Designing a nanobody against human TNF alpha-induced protein 8-like protein 2

This site on human tumor necrosis factor alpha-induced protein 8-like protein 2 mixes greasy methionine, phenylalanine and valine side chains with hydroxyls and charged groups. A binder has to cover the nonpolar surface without stripping water from polar neighbours and leaving them unpaired. The structures and effects on binding described here are a prediction model's presumably reasonable guesses, and none has been measured.

Target sequence: MESFSSKSLALQAEKKLLSKMAGRSVAHLFIDETSSEVLDELYRVSKEYTHSRPQAQRVIKDLIKVAIKVAVLHRNGSFGPSELALATRFRQKLRQGAMTALSFGEVDFTFEAAVLAGLLTECRDVLLELVEHHLTPKSHGRIRHVFDHFSDPGLLTALYGPDFTQHLGKICDGLRKLLDEGKL

Starting nanobody: DVQLVESGGGLVQAGGSLRLSCAASGFRFDFAMFYWGRQAPGKGREWVSFIVTDDGSSAYASSVKGRFTISRDNAKNTLYLQMNNLKPEDTALYYCAKQKNFSSRRGSVSWGQGTQVTVSS

Here is the predicted structure of the unmutated complex.
């Protein structure tokens, strides 16, 4: 039927955010093609796991909005020295999470959902601390929604199971490319 | 070609320590993602730890966190696993593995032959 497009949602969210800030022409550099492909697969996994298009669309929309808002804060130099240290720590934890996801997807190891869930929960907590004084309570709620959804051991166990082999493969391909390109 | 040789295993009593080494050759060590894994008889291959050699990012399985430490010496092309407060359930064949660097599309995992760790109660 209808296909979901993370790129379309990202462009819409970016346009809305940037129009509130400057009213100038919009740059389309916050969500690149590889990131859009990963988000589309995360949407598909979320939809299949929850059996709900609205729930899956909501979580991916929140993820996109959070990503854009954090990127704008960083690009505009809005973080002071202690917050720049938290931003570095957040990137390190996010990279660790991505590398752990790749490890379980590409190496013949017994999957341990708790390891990946723990890393994602740590990412959530660092990000909430980073943006504590920069974003609204609504945005804090979006952060919790996204990370709590993807740190669910049931979702992670399903993702690494046989029903999602193709989706996991595409997610891993995208994460590898983002890491190789320095974008994570 | 890539070769990984583990050493440092042996018999140790519970509460003891061992340091495993993984000597690597046939590639540049400083642009890789390396793992320690283990396998006990009748069990699947268990992930223990990884390290990304360029920035030192690492993570540990919950069963070993706080007791094991992964490290590397890029000049010696050697990966280490320091294992402290060893328990009988740590008994396994320990092996290292290398994931191909991120600029390569020919994904492969290279495995060592393993070194046996036996922890007596």
């Amino acid at each position: 039927m209808e296909s979901f497009s993370s790129k379309s949602l990202a462009l819409q969210a970016e346009k809305k955010l940037l129009s509130k800030m400057a009213g100038r022409s919009v740059a389309h550099l916050f969500i690149d093609e590889t990131s859009s492909e990963v988000l589309d697969e995360l949407y598909r996994v979320s939809k299949e796991y929850t059996h709900s298009r609205p729930q899956a669309q909501r979580v991916i929309k929140d993820l996109i909005k959070v990503a854009i808002k954090v990127a704008v804060l960083h690009r505009n130099g809005s973080f002071g020295p202690s917050e720049l240290a938290l931003a570095t720590r957040f990137r390190q934890k996010l990279r660790q999470g991505a590398m752990t996801a790749l490890s379980f997807g590409e190496v013949d190891f017994t999957f341990e959902a708790a390891v990946l869930a723990g890393l994602l929960t740590e990412c959530r907590d660092v990000l909430l601390e980073l943006v504590e004084h920069h974003l609204t309570p609504k945005s804090h709620g979006r952060i919790r929604h996204v990370f709590d959804h993807f740190s669910d051991p049931g979702l992670l166990t399903a993702l690494y199971g046989p029903d999602f082999t193709q989706h996991l493969g595409k997610i891993c391909d995208g994460l590898r490319k983002l890491l190789d390109e320095g974008k994570l | 070609d890539v070769q990984l040789v583990e050493s440092g295993g042996g018999l140790v009593q519970a509460g003891g320590s061992l340091r495993l080494s993984c000597a690597a050759s046939g590639f540049r060590f400083d642009f890789a993602m390396f793992y320690w894994g283990r396998q006990a008889p009748g069990k699947g291959r268990e992930w223990v730890s990884f390290i990304v050699t360029d920035d030192g990012s690492s993570a540990y399985a919950s069963s070993v966190k706080g007791r094991f430490t992964i490290s590397r010496d890029n000049a010696k092309n050697t990966l280490y696993l320091q294992m402290n407060n060893l328990k009988p359930e740590d008994t396994a064949l320990y092996y290292c593995a290398k994931q191909k660097n991120f600029s390569s599309r020919r994904g492969s995992v290279s495995w060592g032959q393993g070194t046996q760790v036996t922890v007596s109660s």

Numbering is sequential along each chain, with no antibody scheme applied. Initially, binder M33, F50 and V52 surround M99 on a target helix, while binder Y35, R45, W47 and W111 gather around F109 in the following loop. Binder D55 and K65 form salt bridges with target R95 and E122. Each candidate is built from and compared with the best nanobody so far, called the reference. Mutated positions always belong to the binder.

1. A59F with F102N leaves predicted binding about the same. In CDR2, F59 gains packing against target Q96, while N102 in CDR3 gives up the phenylalanine's contact with target R176. The gain and loss may offset each other, and the starting design remains the reference.

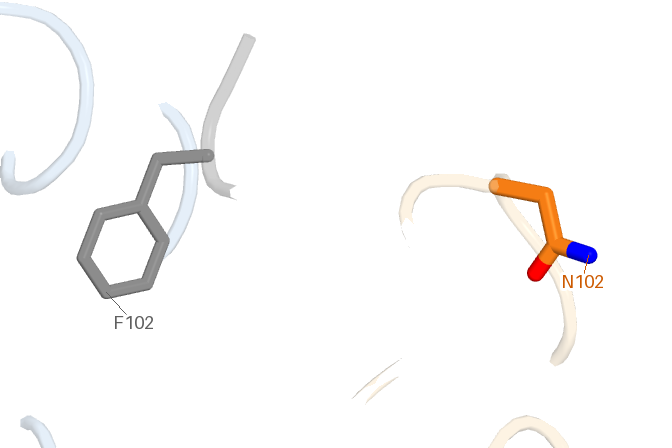
F102N, with the old binder overlaid on the new pose, the old side chain gray and the new orange; target residues, otherwise blue, are too distant to appear. These views use one predicted model apiece and draw its polar contacts as dashes; the text goes by what most predictions agree on, which may be fewer bonds.

2. S58N with Q99A ranks level with the reference. Position 58 in CDR2 loses its backbone hydrogen bond to target Q96, and alanine in CDR3 cannot keep glutamine's bond to target E106. Binder Y35 picks up that carboxylate, which may compensate.

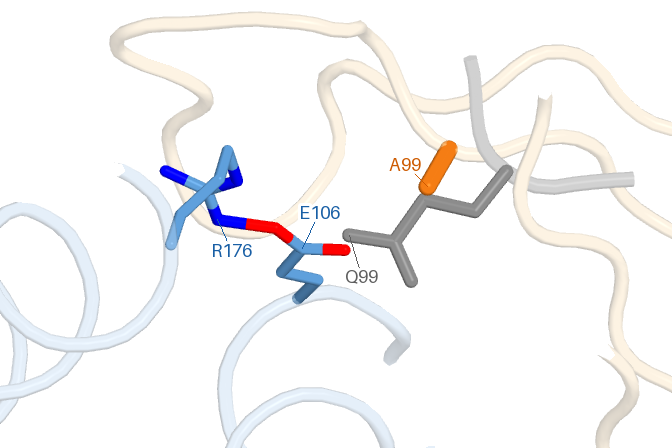
Q99A with target E106 and R176.

3. S58N with Q99V is expected to leave affinity essentially unchanged. N58 keeps the backbone bond this time, but valine only grazes target E106 and V107. A new salt bridge between binder R45 and target D108 may make up for glutamine's lost hydrogen bond.

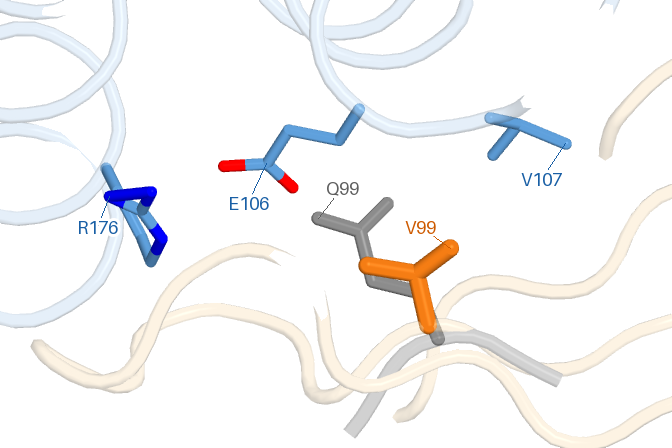
Q99V with target E106, V107 and R176.

4. D55W with Q99Y is equivalent by the score. W55 in CDR2 exchanges the salt bridge with target R95 for packing and a hydrogen bond at target Q92. Y99 still bonds to target E106 and lies against L102 and V107. However, the pose shifts and binder Y35 and R45 lose some loop packing, so the extra bulk seems merely to redistribute contact.

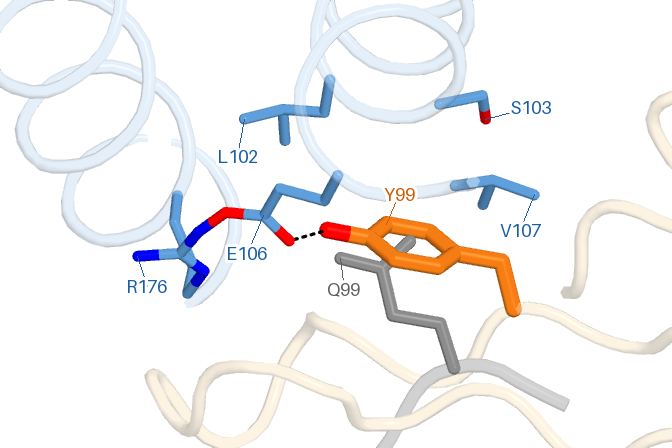
Q99Y with target L102, S103, E106, V107 and R176.

5. D54Y with A59N is predicted to bind worse. N59 gains a hydrogen bond to target T100, but Y54 in CDR2 finds no lasting partner, and binder S58 and Q99 lose their bonds to target Q96 and E106. Removing an aspartate near target R95 may also cost some electrostatic attraction.

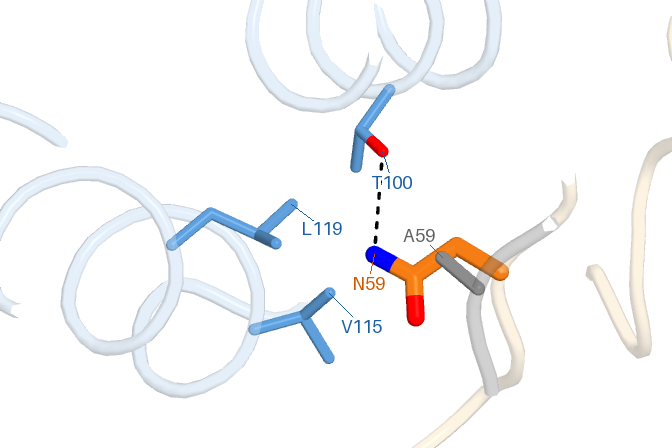
A59N with target T100, V115 and L119.

6. M33F with F50Y makes no appreciable difference to predicted binding. F33 in CDR1 reaches target Q96 as well as M99, whereas Y50 in CDR2 loses phenylalanine's close fit against the helix. The nanobody shifts, and its W47 leaves target F104, apparently trading one set of contacts for another.

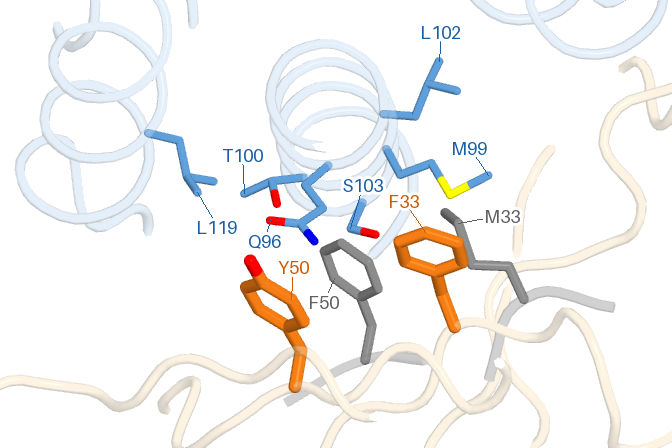
F50Y and M33F with target Q96, M99, T100, L102, S103 and L119.

7. Y35R with D55E ranks about the same. R35 in CDR1 stays against target F109 and hydrogen-bonds to target S103, replacing tyrosine's broader packing. E55 preserves the salt bridge to target R95, so both positions retain part of their former role.

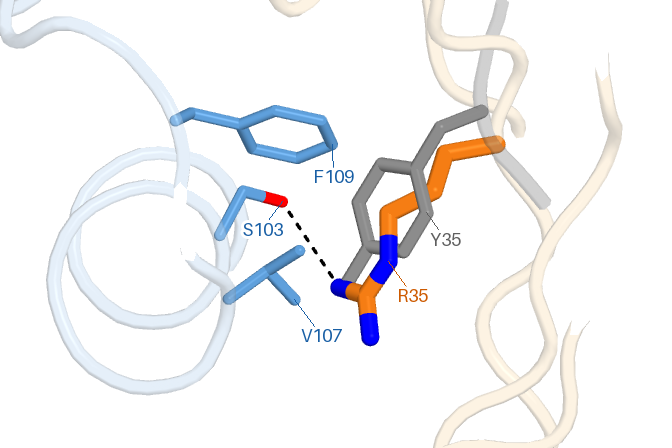
Y35R with target S103, V107 and F109.

8. M33K with S57T is predicted to bind far better and becomes the reference. Where methionine simply rested on target M99, K33 donates hydrogen bonds to that residue's backbone and to target S103. Lysine offers a similarly flexible chain, but its ammonium tip can satisfy oxygen atoms on the helix. In CDR2, T57 has a methyl group that serine lacks and now packs against target Q96 and M99. This comparison alone cannot divide the credit.

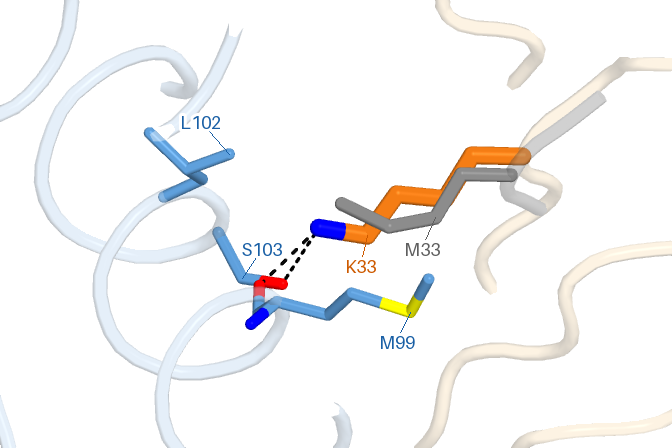
M33K with target M99, L102 and S103.

9. S58N with Q99A, now on the new reference, leaves expected affinity about level. The backbone bond to target Q96 survives, while the bond from position 99 to target E106 disappears. Binder S62 gains bonds to target E112, possibly balancing the loss.

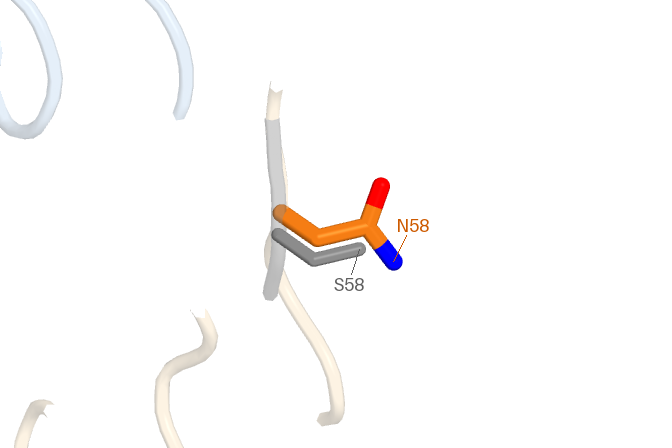
S58N, with no target residue near enough to draw.

10. With Y35M and F50W, predicted binding is far weaker. M35 keeps target F109 but loses S103 and V107. W50 covers the same target M99 and T100 as before, yet binder K33 loses its backbone bond and T57 its packing at M99. The larger ring may crowd this patch, although Y35M could share the blame.

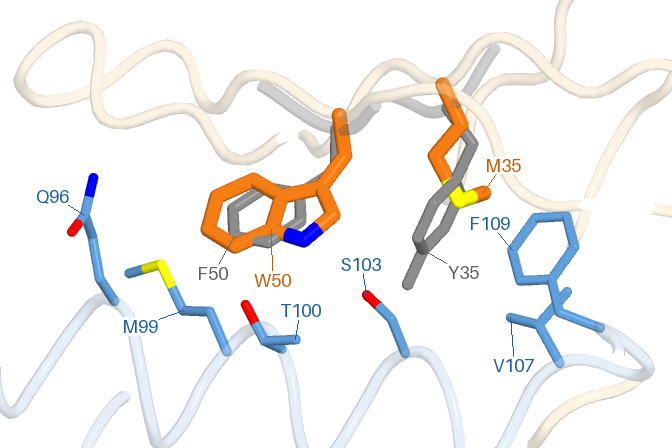
F50W and Y35M with target Q96, M99, T100, S103, V107 and F109.

11. K33M with G107A is expected to reduce affinity sharply. Methionine rests on target M99 again, without lysine's hydrogen bonds. Position 107 in CDR3 only brushes target E106 either way, which points to the lysine as the main loss, though replacing glycine could also constrain the loop.

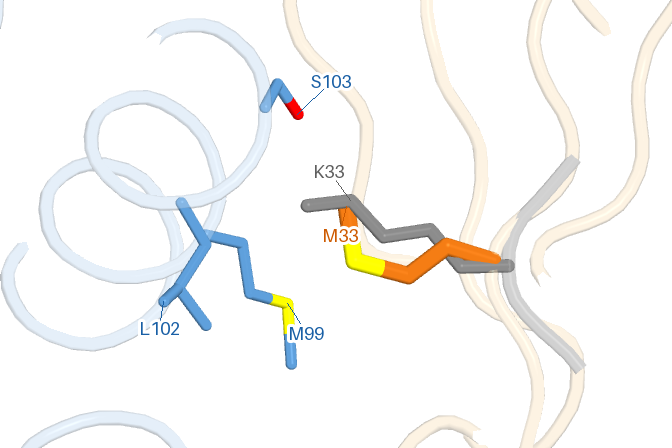
K33M with target M99, L102 and S103.

12. S58N with S108D ranks slightly higher, and both mutations are carried forward. N58 makes the same backbone bond to target Q96 as serine, and position 108 in CDR3 has no persistent target contact before or after. The contacts do not explain this small gain.

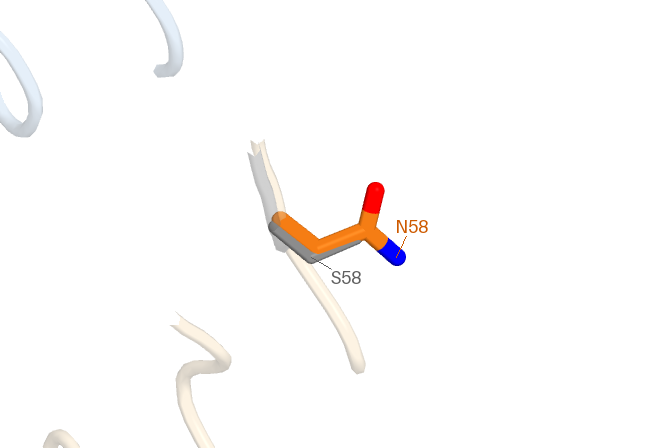
S58N, with no target residue within drawing range.

13. N58L with Q99S is inferior by the score. Both positions keep their hydrogen bonds, to target Q96 and E106 respectively. Binder K33 gains a salt bridge to target E106 but stops packing against M99, so one possible cause is a less favourable placement of the lysine.

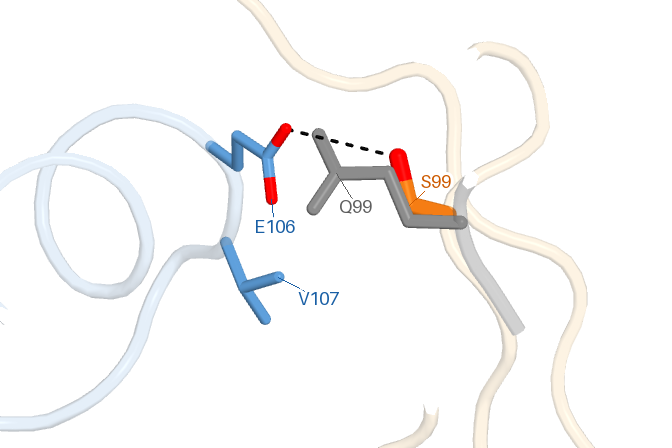
Q99S with target E106 and V107.

14. K33R with T53I is predicted to bind worse. Arginine lies against target L102 and pairs with E106, abandoning lysine's bonds to target M99 and S103. Position 53 in CDR2 stays out of regular contact. Positive charge alone seems insufficient at position 33, perhaps because the longer, broader arginine cannot fit the same spot.

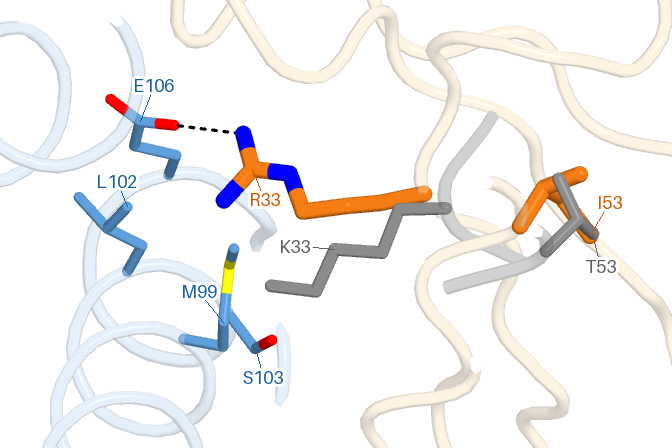
K33R and T53I with target M99, L102, S103 and E106.

15. With R28T and T53I, predicted binding is slightly stronger, making this the new reference. Neither position 28 in CDR1 nor position 53 holds a target contact, so the interface offers no explanation. Since I53 is acceptable here, K33R looks the likelier cause of the previous decline.

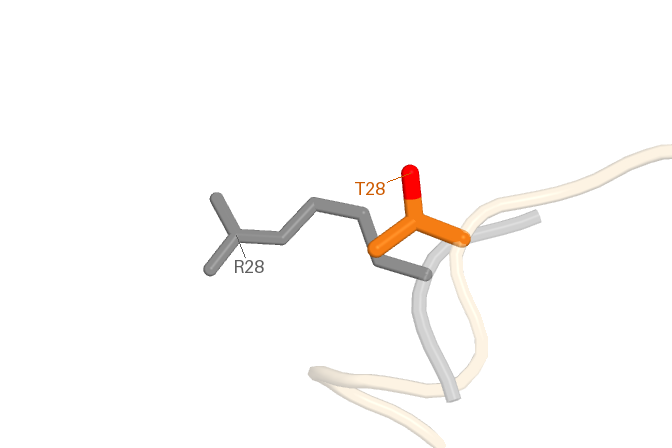
R28T, with no target residue close enough to show.

16. F50L with F102V ranks far lower. L50 keeps target M99 but loses T100. In the reference, F102 touches target M99 and makes a backbone bond to R176, and valine retains only the former contact. Binder K33 also loses its hydrogen bonds, suggesting that one or both rings help seat it against the helix.

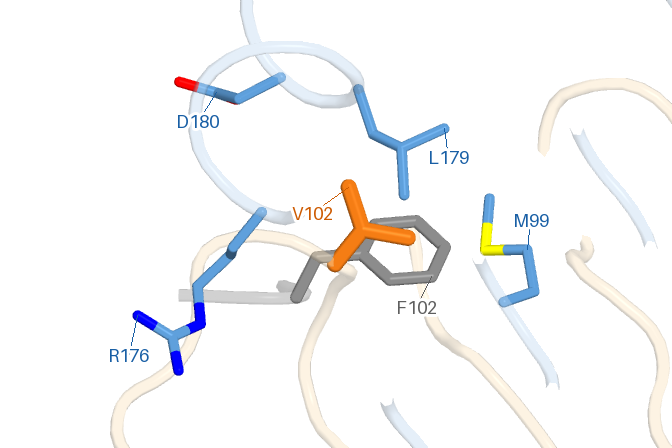
F102V with target M99, R176, L179 and D180.

17. N58S with Q99R is expected to reduce affinity. S58 preserves the backbone bond to target Q96. R99 turns the hydrogen bond with target E106 into a salt bridge, but brings positive charge close to target R176, while binder F102 leaves target M99. Repulsion and lost packing may outweigh the new ion pair.

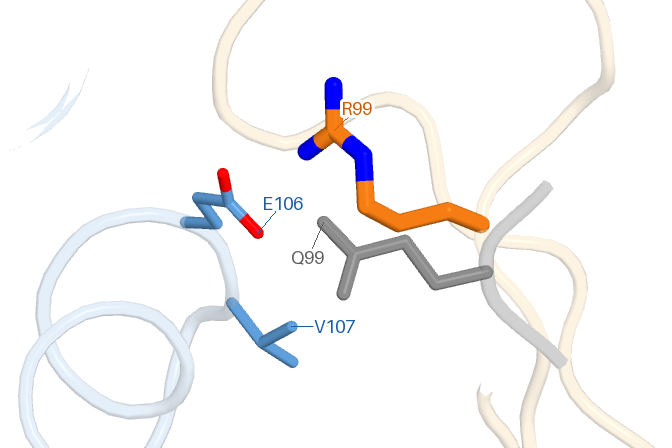
Q99R with target E106 and V107.

18. K33S with F102Y is far inferior by the score. Serine scarcely reaches target M99 and makes none of lysine's hydrogen bonds, while Y102 loses hold of target M99 and R176. This fits a need for reach at position 33, though either mutation could contribute.

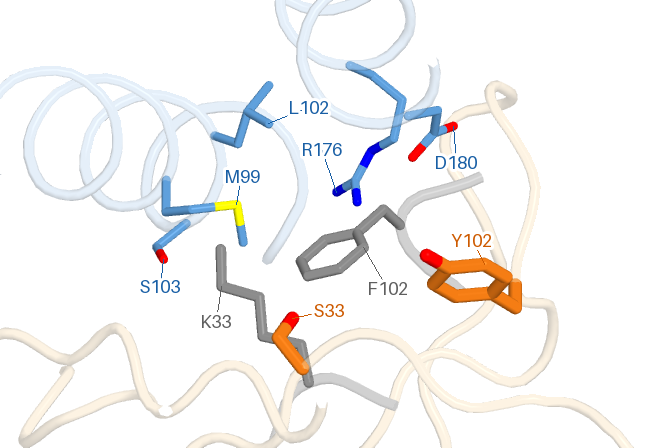
K33S and F102Y with target M99, L102, S103, R176 and D180.

19. Y35N with R106K is predicted to bind about as well as the reference and is not kept. Like arginine earlier, N35 hydrogen-bonds to target S103 and stays against F109. Binder Q99 takes up packing on target V107, perhaps covering for the missing ring. In CDR3, K106 loses only a glancing contact with target E106.

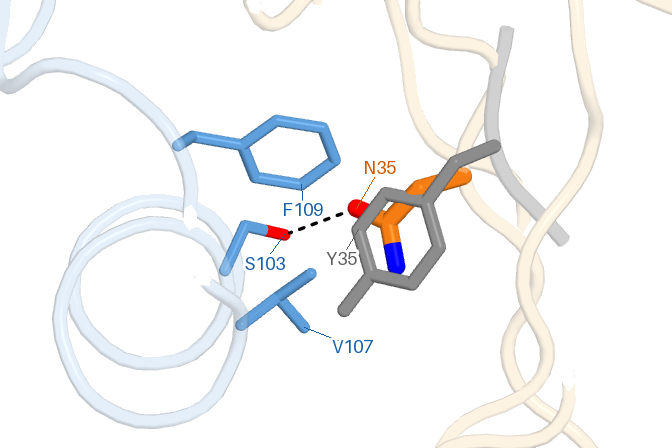
Y35N with target S103, V107 and F109.

The best design overall is candidate 15, carrying R28T, M33K, T53I, S57T, S58N and S108D. It is predicted to bind far better than the start, with a confidently modelled interface.

Final nanobody: DVQLVESGGGLVQAGGSLRLSCAASGFTFDFAKFYWGRQAPGKGREWVSFIVIDDGTNAYASSVKGRFTISRDNAKNTLYLQMNNLKPEDTALYYCAKQKNFSSRRGDVSWGQGTQVTVSS

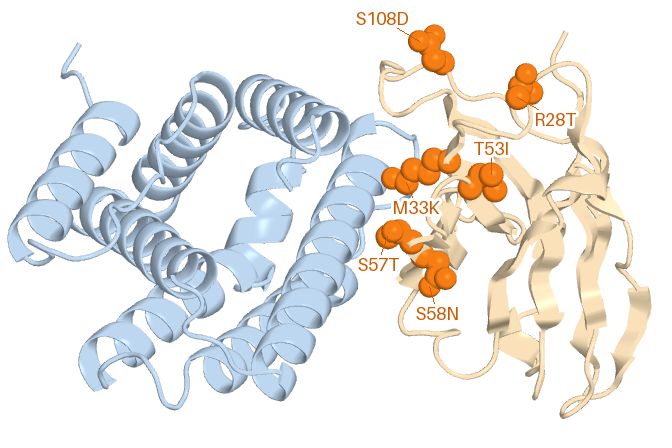
The final complex, with the target pale blue, the binder pale orange and side chains that differ from the start as orange spheres.

For this target, the predictions favor nonpolar cover around target M99 combined with well-placed hydrogen bond donors. The clearest preference is lysine at binder position 33, reaching the target's M99 backbone and S103, with binder F50, V52, T57 and F102 packed around that methionine. Binder Y35, R45, W47 and W111 enclose target F109, and D55 and K65 supply complementary charges, although the framework residues among these are never varied.

Position 35 accepts polar replacements that bond to target S103, and position 99 tolerates alanine, valine or tyrosine in the backgrounds tried. The predictions argue against replacing K33 with methionine, serine or arginine. More tentatively, because the mutations come in pairs, they disfavor tryptophan or leucine at position 50, replacing F102 once K33 is present, and positive charge at position 99 near target R176. An added salt bridge to target E106 appears a poor exchange whenever contacts around target M99 are lost.